What a nanobody needs to grip one helical face of a DUF2383 protein

What does this site ask of a binder? The target is a DUF2383 domain-containing protein from Salinimicrobium, and the surface in question is mostly helical. Its middle is greasy and aromatic, with Leu37, Tyr40, Phe132, Ile137, Leu140 and Tyr143, and the loop residues Val144, Pro145 and Ile157 lie alongside. Charged and polar groups are mixed in: Asp34, Glu133, Lys135, Lys142, Asn129 and Ser136. A binder has to cover the grease without stranding or repelling the charges. Every structure and every outcome here comes from a prediction model, and no assay has tested any of it.

Target sequence: MNHSKIRERSLRQLLEDNFKVARHCRKIAEHVIDASLKYYFQNIASRRSQFAMEIAEEISYYGGKEPYMSSSSYDRNRMETGIDDQAAAIKKALKIHKESLQSYQDALCRIHEGSCREILLRHKAFIENAIFELKSIKTLLKYVPTNTRNSSKERAI

The binder is a nanobody, a single antibody domain that usually makes contact through three loops, CDR1 to CDR3. Numbering simply runs along each chain.

Starting binder sequence: QVQLVESGGGLVQAGGSLRLSCAASGATDRIYNVTWFRQAPGKEREFVAAVFLHSGLKTYLPSVKGRFTISRDNAKNTVYLQMSSLKPEDTAVYYCGGGDPDREELDDIPAYWGQGTQVTVSS

Predicted complex (target, then binder):
């Protein structure tokens, strides 16, 4: 009883978080100019929506009522509407992915077994890779001529 | 242990083309991205192009976009930089670097570096 309730609560939180990340990335894709980055964020949004659907099916498998797929749990007003440069978009995307990773880690501390744990571990691996890619892109921006130097990063061995 | 070796540099006239190669060997499954940098004498190192091996994302320095194409051949563990419409300002030593997710938190540069290959574009 208690473990089943904790599992369902954790899954419902992750479902909500995945839709939030998907909407964030979709908004970022609408505003970034670079076609490759636009496609990149569209793909993330699609994958995170798929994660939400997989979680909804897990909730149903364990006898829970299927969640609403509405935006009523979203904070639409928190979405940035004025992303004007790629550096700001990358920084915001990195923040929301780190928050999402923390949510997955918290859920995995409460969910110790079963098919939903395996699904969450697969989601976590995708999120971890996205964080590394976003960090790498953020670092590369330091090597563009207009903002090319970061002397605090060049340490002696 | 990962080793990266660049090749394909040389002397070319403006408007010409070159293809650089970055061959990886060793524990290549540790590499999650491959990035080309360049450095001309007296100038800071700059980013040129990158490919992210899991997502397939490719990104380019704006001044080379449309002229340079990064690609990979997984069977050979090699990443290519096809350079066309070369200009004298593209003259530099070109380096490839390999990103390792276990080391990115400690360091803003690629974990592994090649030795570099000279590209000289004459007018």
């Amino acid at each position: 009883m208690n473990h089943s309730k904790i599992r369902e609560r954790s899954l419902r939180q992750l479902l909500e978080d995945n839709f939030k990340v998907a909407r964030h990335c979709r908004k970022i894709a609408e505003h970034v100019i670079d076609a490759s980055l636009k496609y990149y964020f569209q793909n993330i949004a699609s994958r995170r929506s798929q994660f939400a659907m997989e979680i909804a099916e897990e909730i149903s498998y364990y006898g829970g009522k299927e969640p609403y797929m509405s935006s009523s749990s979203y904070d639409r007003n928190r979405m940035e509407t004025g992303i004007d440069d790629q550096a700001a978009a990358i920084k915001k995307a990195l923040k929301i992915h780190k928050e999402s990773l923390q949510s997955y880690q918290d859920a995995l501390c409460r969910i110790h077994e079963g098919s939903c744990r395996e699904i969450l571990l697969r989601h976590k691996a995708f999120i971890e890779n996205a964080i590394f890619e976003l960090k790498s892109i953020k670092t590369l921006l330091k090597y563009v001529p207009t903002n090319t130097r970061n002397s605090s990063k060049e340490r002696a061995i | 242990q990962v080793q990266l070796v660049e090749s394909g540099g040389g002397l070319v006239q403006a408007g010409g083309s070159l293809r650089l190669s970055c061959a990886a060997s060793g524990a290549t499954d540790r590499i999650y991205n491959v990035t080309w940098f360049r450095q001309a004498p007296g100038k800071e190192r700059e980013f040129v192009a990158a490919v992210f091996l899991h997502s397939g994302l490719k990104t380019y320095l704006p001044s080379v976009k449309g002229r340079f194409t990064i690609s990979r051949d997984n069977a050979k563990n090699t990443v290519y930089l096809q350079m066309s419409s070369l200009k004298p300002e593209d003259t530099a030593v070109y380096y490839c670097g390999g990103g390792d997710p276990d080391r990115e938190e400690l360091d803003d540069i690629p974990a592994y570096w090649g030795q570099g290959t000279q590209v000289t574009v004459s007018s």

How does the starting design sit? In its modelled pose, framework Phe37 and Phe47 cover the target's Leu140 and Tyr143. In CDR2, Phe52 and Leu57 cover the greasy helix surface, while Ser55 hydrogen-bonds to Glu133 through both its side chain and its backbone. Framework Lys65 pairs with Asp34. This design is the first current lead.

What happens with T28V + P101Y + E104V + D108I? In the current lead, Thr28 in CDR1 has no steady partner. The other three are in CDR3: Pro101 rests against the target's Phe132, Glu104 lightly meets Phe132, Lys135 and Ser136, and Asp108 touches Thr139 and forms a salt bridge with Lys142. The variant is far inferior by the score, so the lead stays. The model finds no reliable placement for it, leaving no new contacts to read. Isoleucine carries no charge to pair with Lys142, which may contribute, but four edits arrive together and none can be singled out.

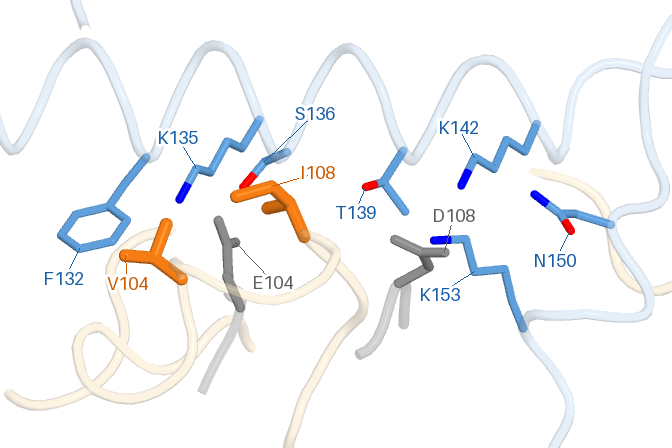
E104V and D108I laid onto the earlier design's pose, old side chains gray and new ones orange, with target residues including Phe132, Lys135, Ser136, Thr139 and Lys142 in blue. Each close-up shows one of several predicted models, with close polar atoms joined by dashes; the text counts only contacts that most of the models share.

Can Ser55 become proline, in S55P + I109L? Ser55 touches Tyr40 and holds Glu133 with its two hydrogen bonds; Ile109, in CDR3, only grazes Thr139 and Tyr143. Computed binding goes down by a large margin, and the lead is unchanged. Again no trustworthy pose emerges. Proline lacks serine's hydroxyl, so the side-chain bond to Glu133 cannot form, a plausible part of the trouble.

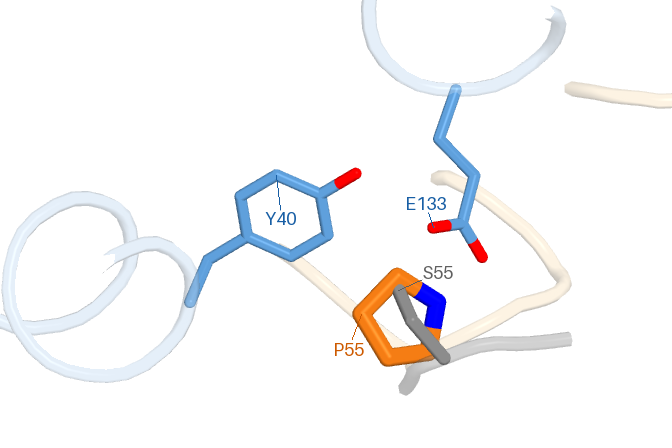
S55P, with target residues Tyr40 and Glu133 drawn.

Does the shape of a greasy side chain matter at position 57, in L57I + E104T? Leu57 nestles among Ser36, Leu37, Tyr40 and Ile137, and Glu104 has only its light contacts with Phe132, Lys135 and Ser136. The variant is far inferior, and the lead holds. The model does not commit to a pose. Isoleucine is as greasy as leucine and the same size, so the contacts offer no clear explanation.

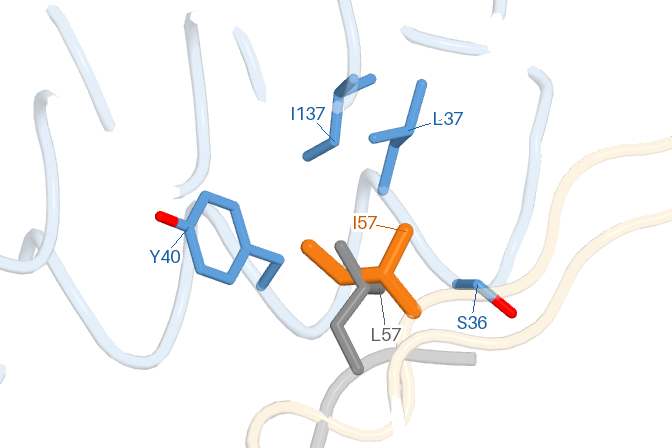
L57I, with target residues Ser36, Leu37, Tyr40 and Ile137 drawn.

And a larger ring there, in Y32R + L57F + E105P + D108N? Tyr32 in CDR1 lightly meets Asn129, Leu57 sits in its greasy patch, Glu105 has no steady partner, and Asp108 has Thr139 and the Lys142 salt bridge. By the score the variant is about level with the current lead, which is kept. Phe57 holds all four of leucine's contacts. Arg32 hydrogen-bonds to Asn129 and lies on Phe132; Asn108 keeps Thr139 but not the salt bridge; Pro105 touches nothing. The whole binder shifts: Phe47 and Pro62 reach Val144 and Phe52 reaches Leu140, while Asn33 loses a hydrogen bond to Ser136 and Phe37 leaves Leu140 and Tyr143. Gains and losses may roughly cancel.

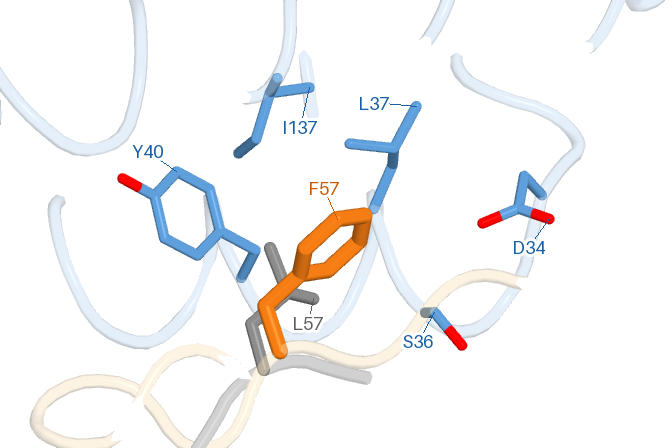
L57F, with target residues Asp34, Ser36, Leu37, Tyr40 and Ile137 drawn.

What if the charge at 108 is reversed, in P101G + D108K? Pro101 rests on Phe132, and Asp108 pairs with Lys142 beside Thr139. Computed binding drops sharply, and the lead remains. No dependable pose is produced. Lys108 would bring a positive charge towards the target's positive Lys142, and that repulsion is a likely contributor, though the loss of Pro101 is mixed in.

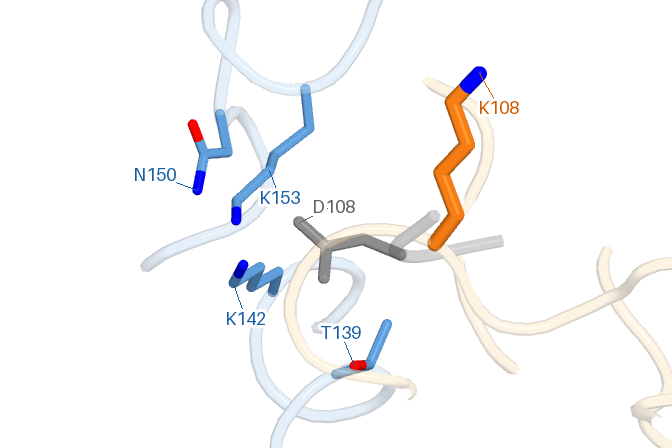
D108K laid onto the earlier design's pose, with target residues Thr139, Lys142, Asn150 and Lys153 drawn.

How does Y32H + F52I + S55D + D108R fare? Tyr32 lightly meets Asn129, Phe52 covers Glu133, Ser136 and Ile137, Ser55 bonds to Glu133 and touches Tyr40, and Asp108 has Thr139 and Lys142. The variant is far inferior by the score and is not carried forward. The model cannot place it with confidence. Asp55 would face Glu133 and Arg108 would face Lys142, so like charges probably repel at both spots, but the four edits cannot be separated.

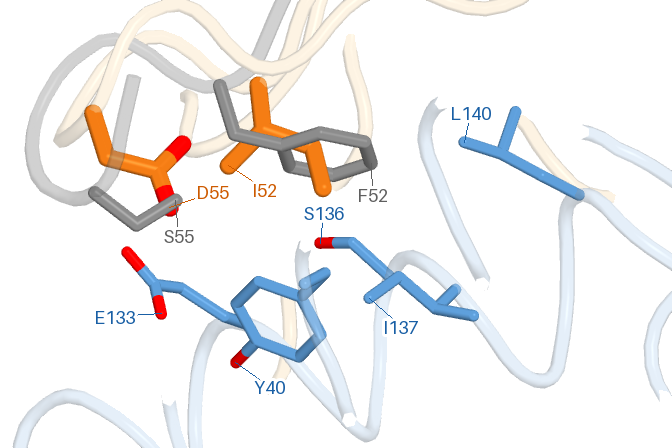
F52I and S55D, with target residues Tyr40, Glu133, Ser136, Ile137 and Leu140 drawn.

What do E105D + I109P change in CDR3? Glu105 has no steady partner, and Ile109 only brushes Thr139 and Tyr143. This variant is superior by the score and becomes the current lead. Asp105 still touches nothing and Pro109 has the same faint contacts; the one gain is framework Arg45 resting on Tyr143. That is too little to explain the improvement.

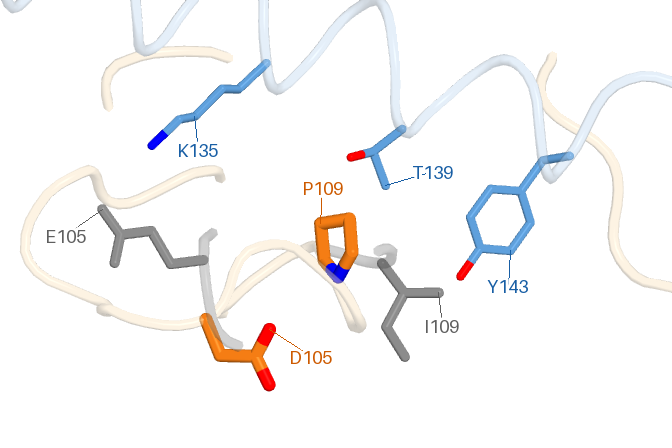
E105D and I109P, with target residues Lys135, Thr139 and Tyr143 drawn.

What follows from Y32H + T59N? In the current lead, Tyr32 lies against Phe132, and Thr59, in CDR2, against Ile157. Computed binding goes down, and by a lot; the lead stands. His32 keeps Phe132, but Asn59 leaves Ile157 and hydrogen-bonds to the target's Gln86. Asn33 loses its bond to Ser136, Arg45 loses Tyr143, and Phe47 loses Ile157. Asparagine is more polar than threonine and probably suits greasy Ile157 less well.

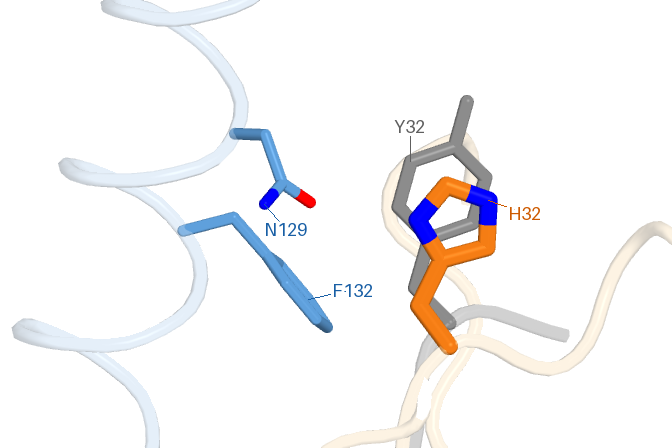
Y32H, with target residues Asn129 and Phe132 drawn.

Can residues without contacts matter, as in D107G + P110A? Neither Asp107 nor Pro110, both in CDR3, has a steady partner on the target. The variant is superior by the score and takes over as the current lead. Gly107 now grazes Thr139 and Tyr143, Ala110 still touches nothing, Pro109 settles on Tyr143, and Arg45 gives that residue up. Glycine's small size may let the loop sit closer, though the two edits are not tested apart.

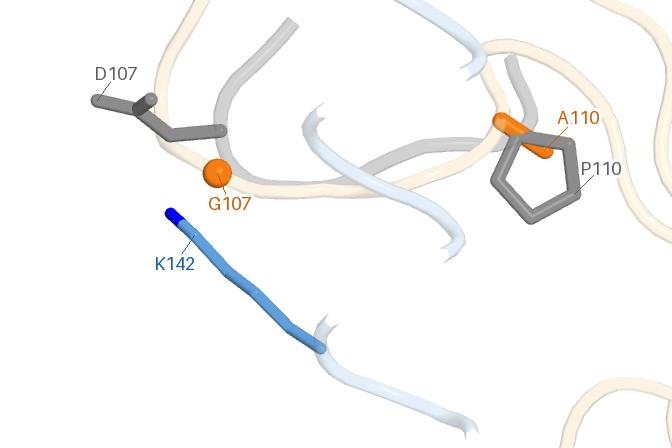
D107G and P110A, with target residue Lys142 drawn.

How does Y32V + S55Q + L57Q + G107L compare? Tyr32 lies on Phe132, Ser55 bonds to Glu133 and touches Tyr40, Leu57 fills its patch between Ser36, Leu37, Tyr40 and Ile137, and Gly107 grazes Thr139 and Tyr143. The variant is far inferior, leaving the lead in place. It has no pose worth trusting. Gln57 would put a polar group against a largely greasy patch, a likely cost, but one of four simultaneous edits.

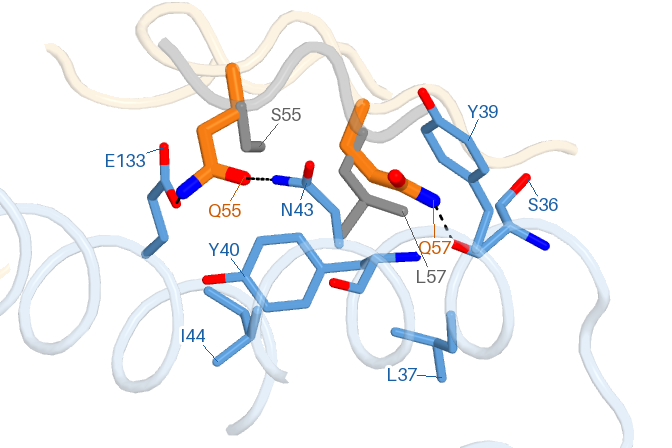
S55Q and L57Q, with target residues Ser36, Leu37, Tyr39, Tyr40, Asn43, Ile44 and Glu133 drawn.

What do F52Y + T59E do to CDR2? Phe52 covers Glu133, Ser136 and Ile137, and Thr59 rests on Ile157. By the score this variant is far inferior, and the lead is retained. Tyr52 swaps Glu133 for Leu140, and Glu59 ends up near Asp34. The binder shifts: His54 touches Glu133 and hydrogen-bonds to it through its backbone, as Lys58 does to Ser36, while Asn33 leaves Phe132, Glu46 leaves Pro145 and Phe47 leaves Leu140. Repulsion between Glu59 and Asp34, both negative, is a reasonable suspect.

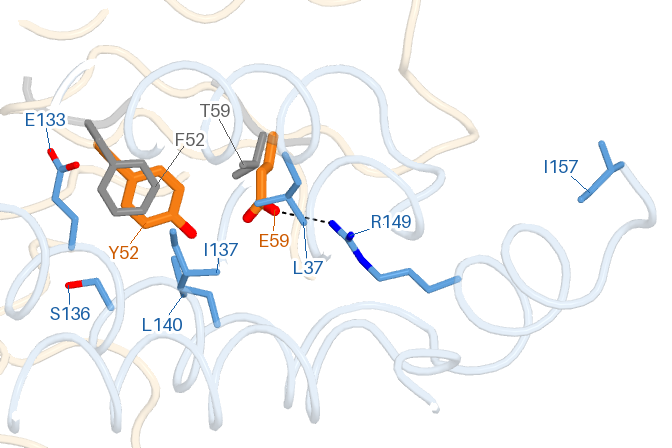
F52Y and T59E, with target residues Leu37, Glu133, Ser136, Ile137, Leu140, Arg149 and Ile157 drawn.

Does H54V + P101Y + E104V + D108I add useful contact? His54 in CDR2 rests on Asn129 and Pro101 on Phe132; Glu104 has no steady partner, and Asp108 only grazes Thr139. The variant is plainly inferior, so the lead stays. Yet Val54 keeps Asn129, Tyr101 keeps Phe132 and adds a hydrogen bond to Asn129, Val104 lies on Phe132 and Lys135, and Ile108 still grazes Thr139. Asp105 forms a salt bridge with Lys135, Lys58 gains a backbone hydrogen bond to Ser36, and Tyr32 moves from Phe132 to Ser136; Asn33 also leaves Phe132. The contacts do not account for the decline.

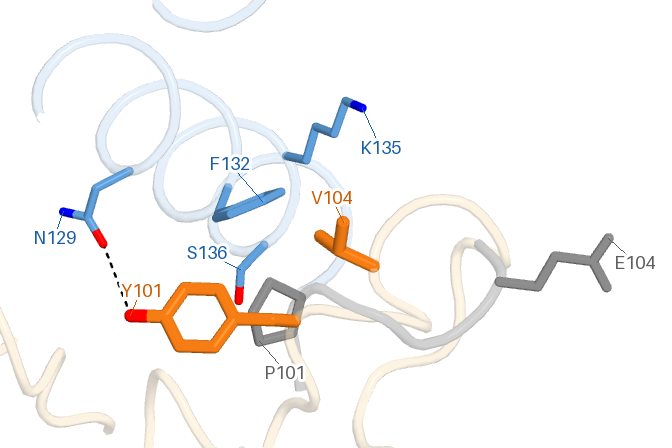
P101Y and E104V, the old binder laid onto the new pose, with target residues Asn129, Phe132, Lys135 and Ser136 drawn.

Is the hydrogen bond from Asn33 needed, in N33S + G99L + R103D + D108V? Asn33 touches Phe132 and bonds to Ser136, Gly99 grazes Phe132, Arg103 has no steady partner, and Asp108 grazes Thr139. Computed binding is essentially unchanged, and the lead is kept. Ser33 holds Phe132 without the bond to Ser136, Leu99 lies fully on Phe132, Asp103 touches nothing, and Val108 still grazes Thr139. Glu104 meets Lys135 and Pro109 meets Thr139, while Leu57 loses Ile137. Greasy contact from Leu99 may offset the lost bond.

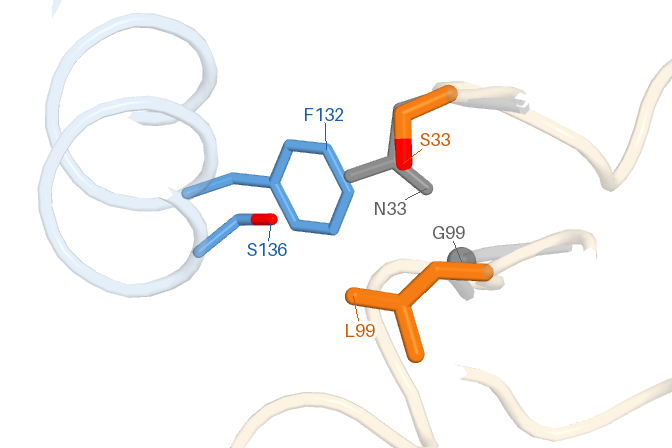
N33S and G99L, with target residues Phe132 and Ser136 drawn.

What if Ser55 turns greasy, in S55V + K58R? Ser55 touches Tyr40 and has its two hydrogen bonds to Glu133; Lys58 lightly meets Ser36. The variant is far inferior by the score, and the lead does not change. Val55 still touches Tyr40 and Glu133, but both hydrogen bonds are gone, and Arg58 has no steady partner. In a shifted pose, Tyr32 bonds to Asn129 and meets Glu133, and Phe52 reaches Leu140; Asn33 leaves Phe132, Phe37 leaves Leu140 and Glu46 leaves Pro145. Valine's side chain cannot hydrogen-bond to Glu133, which probably hurts.

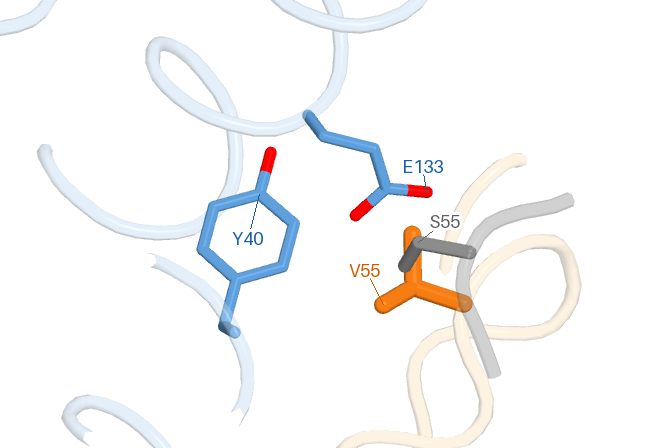
S55V, with target residues Tyr40 and Glu133 drawn.

How does Y32L + N33S + L53F + H54V perform? Tyr32 lies on Phe132, Asn33 touches Phe132 and bonds to Ser136, Leu53 has no steady partner, and His54 rests on Asn129. This variant is superior and becomes the current lead. Leu32 and Ser33 both keep Phe132, though the bond to Ser136 is gone; Phe53 touches nothing, and Val54 keeps Asn129. Phe47 gains Val144, a greasy pairing that may help, but no single edit earns the credit.

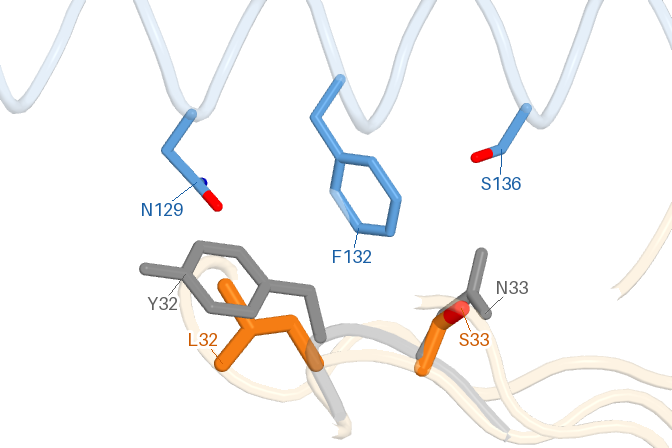
Y32L and N33S, with target residues Asn129, Phe132 and Ser136 drawn.

What comes of A50N + K58R + G99R + P109A? Ala50 in CDR2 grazes Leu140, Lys58 grazes Ser36, Gly99 grazes Phe132, and Pro109 rests on Tyr143. The score puts the variant about level with the current lead, which is not replaced. Asn50 makes firmer contact with Leu140, Arg58 still grazes Ser36, Arg99 lies on Phe132 and Ser136 and hydrogen-bonds to Ser136, and Ala109 keeps Tyr143. Asp108 touches Thr139 and bonds to Tyr143, but Ser33 loses Phe132 and Leu57 loses Ile137. The new contacts may simply balance the lost ones.

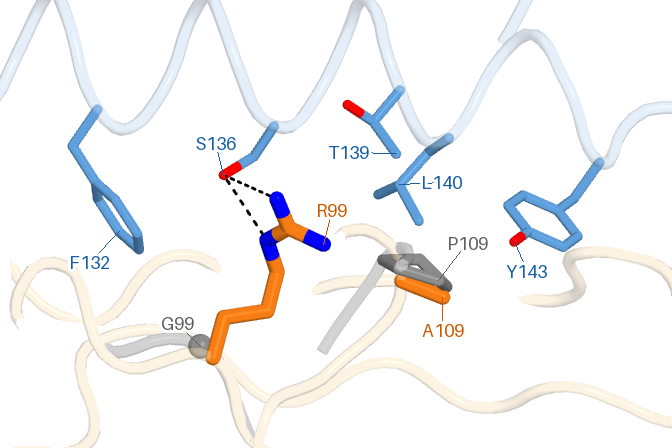
G99R and P109A, with target residues Phe132, Ser136, Thr139, Leu140 and Tyr143 drawn.

Which design ends up best? It is the lead set by Y32L + N33S + L53F + H54V, which also carries E105D + I109P and D107G + P110A. Its computed binding is far above the starting design's, and its predicted interface is confident.

Final binder sequence: QVQLVESGGGLVQAGGSLRLSCAASGATDRILSVTWFRQAPGKEREFVAAVFFVSGLKTYLPSVKGRFTISRDNAKNTVYLQMSSLKPEDTAVYYCGGGDPDREDLGDPAAYWGQGTQVTVSS

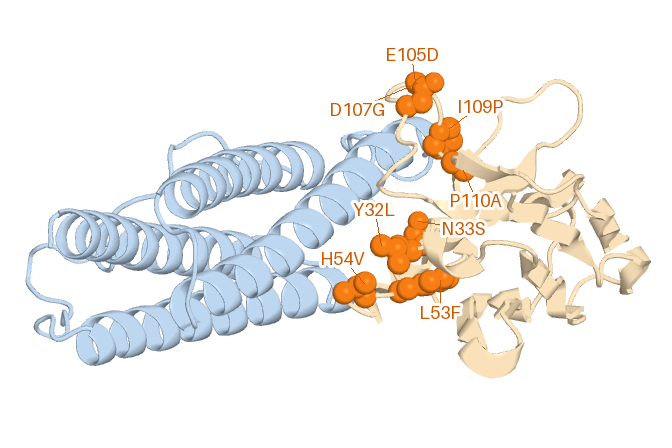
The whole final complex, target pale blue and binder pale orange, with side chains that differ from the start shown as orange spheres.

What, then, does this target want from a binder? The predictions favor a greasy, partly aromatic core: Phe37 and Phe47 over Leu140 and Tyr143, Phe52 over Ser136 and Ile137, and Leu57 among Leu37, Tyr40 and Ile137. At 57, phenylalanine is tolerated, while isoleucine and glutamine appear only in far inferior variants. Both replacements of Phe52, isoleucine and tyrosine, do too.

Beside that core, the predictions favor a small side chain at 55 that can hydrogen-bond to Glu133. Proline, aspartate, glutamine and valine all coincide with large losses there, always alongside other edits. The S55V case is the most telling, because its partner K58R recurs later in a variant that holds level. Thr59 suits Ile157 better than asparagine or glutamate appears to.

Around Phe132, the predictions favor Leu32, Ser33 and Pro101, and the hydrogen bond from position 33 to Ser136 looks dispensable. In CDR3, Pro109 rests on Tyr143, though alanine is tolerated, and Glu104 pairs with Lys135 in the final pose. Lys65 pairs with Asp34 but is never varied.

What is best avoided? Positive charge at 108, near Lys142, and negative charge at 55 or 59, near Glu133 and Asp34, are the clearest warnings. Asparagine and valine at 108 occur in variants that hold level, so the original salt bridge seems less important than avoiding repulsion. Extra contacts alone are no guarantee of a better score. Since most edits were tried in groups, these are leanings to test, not rules.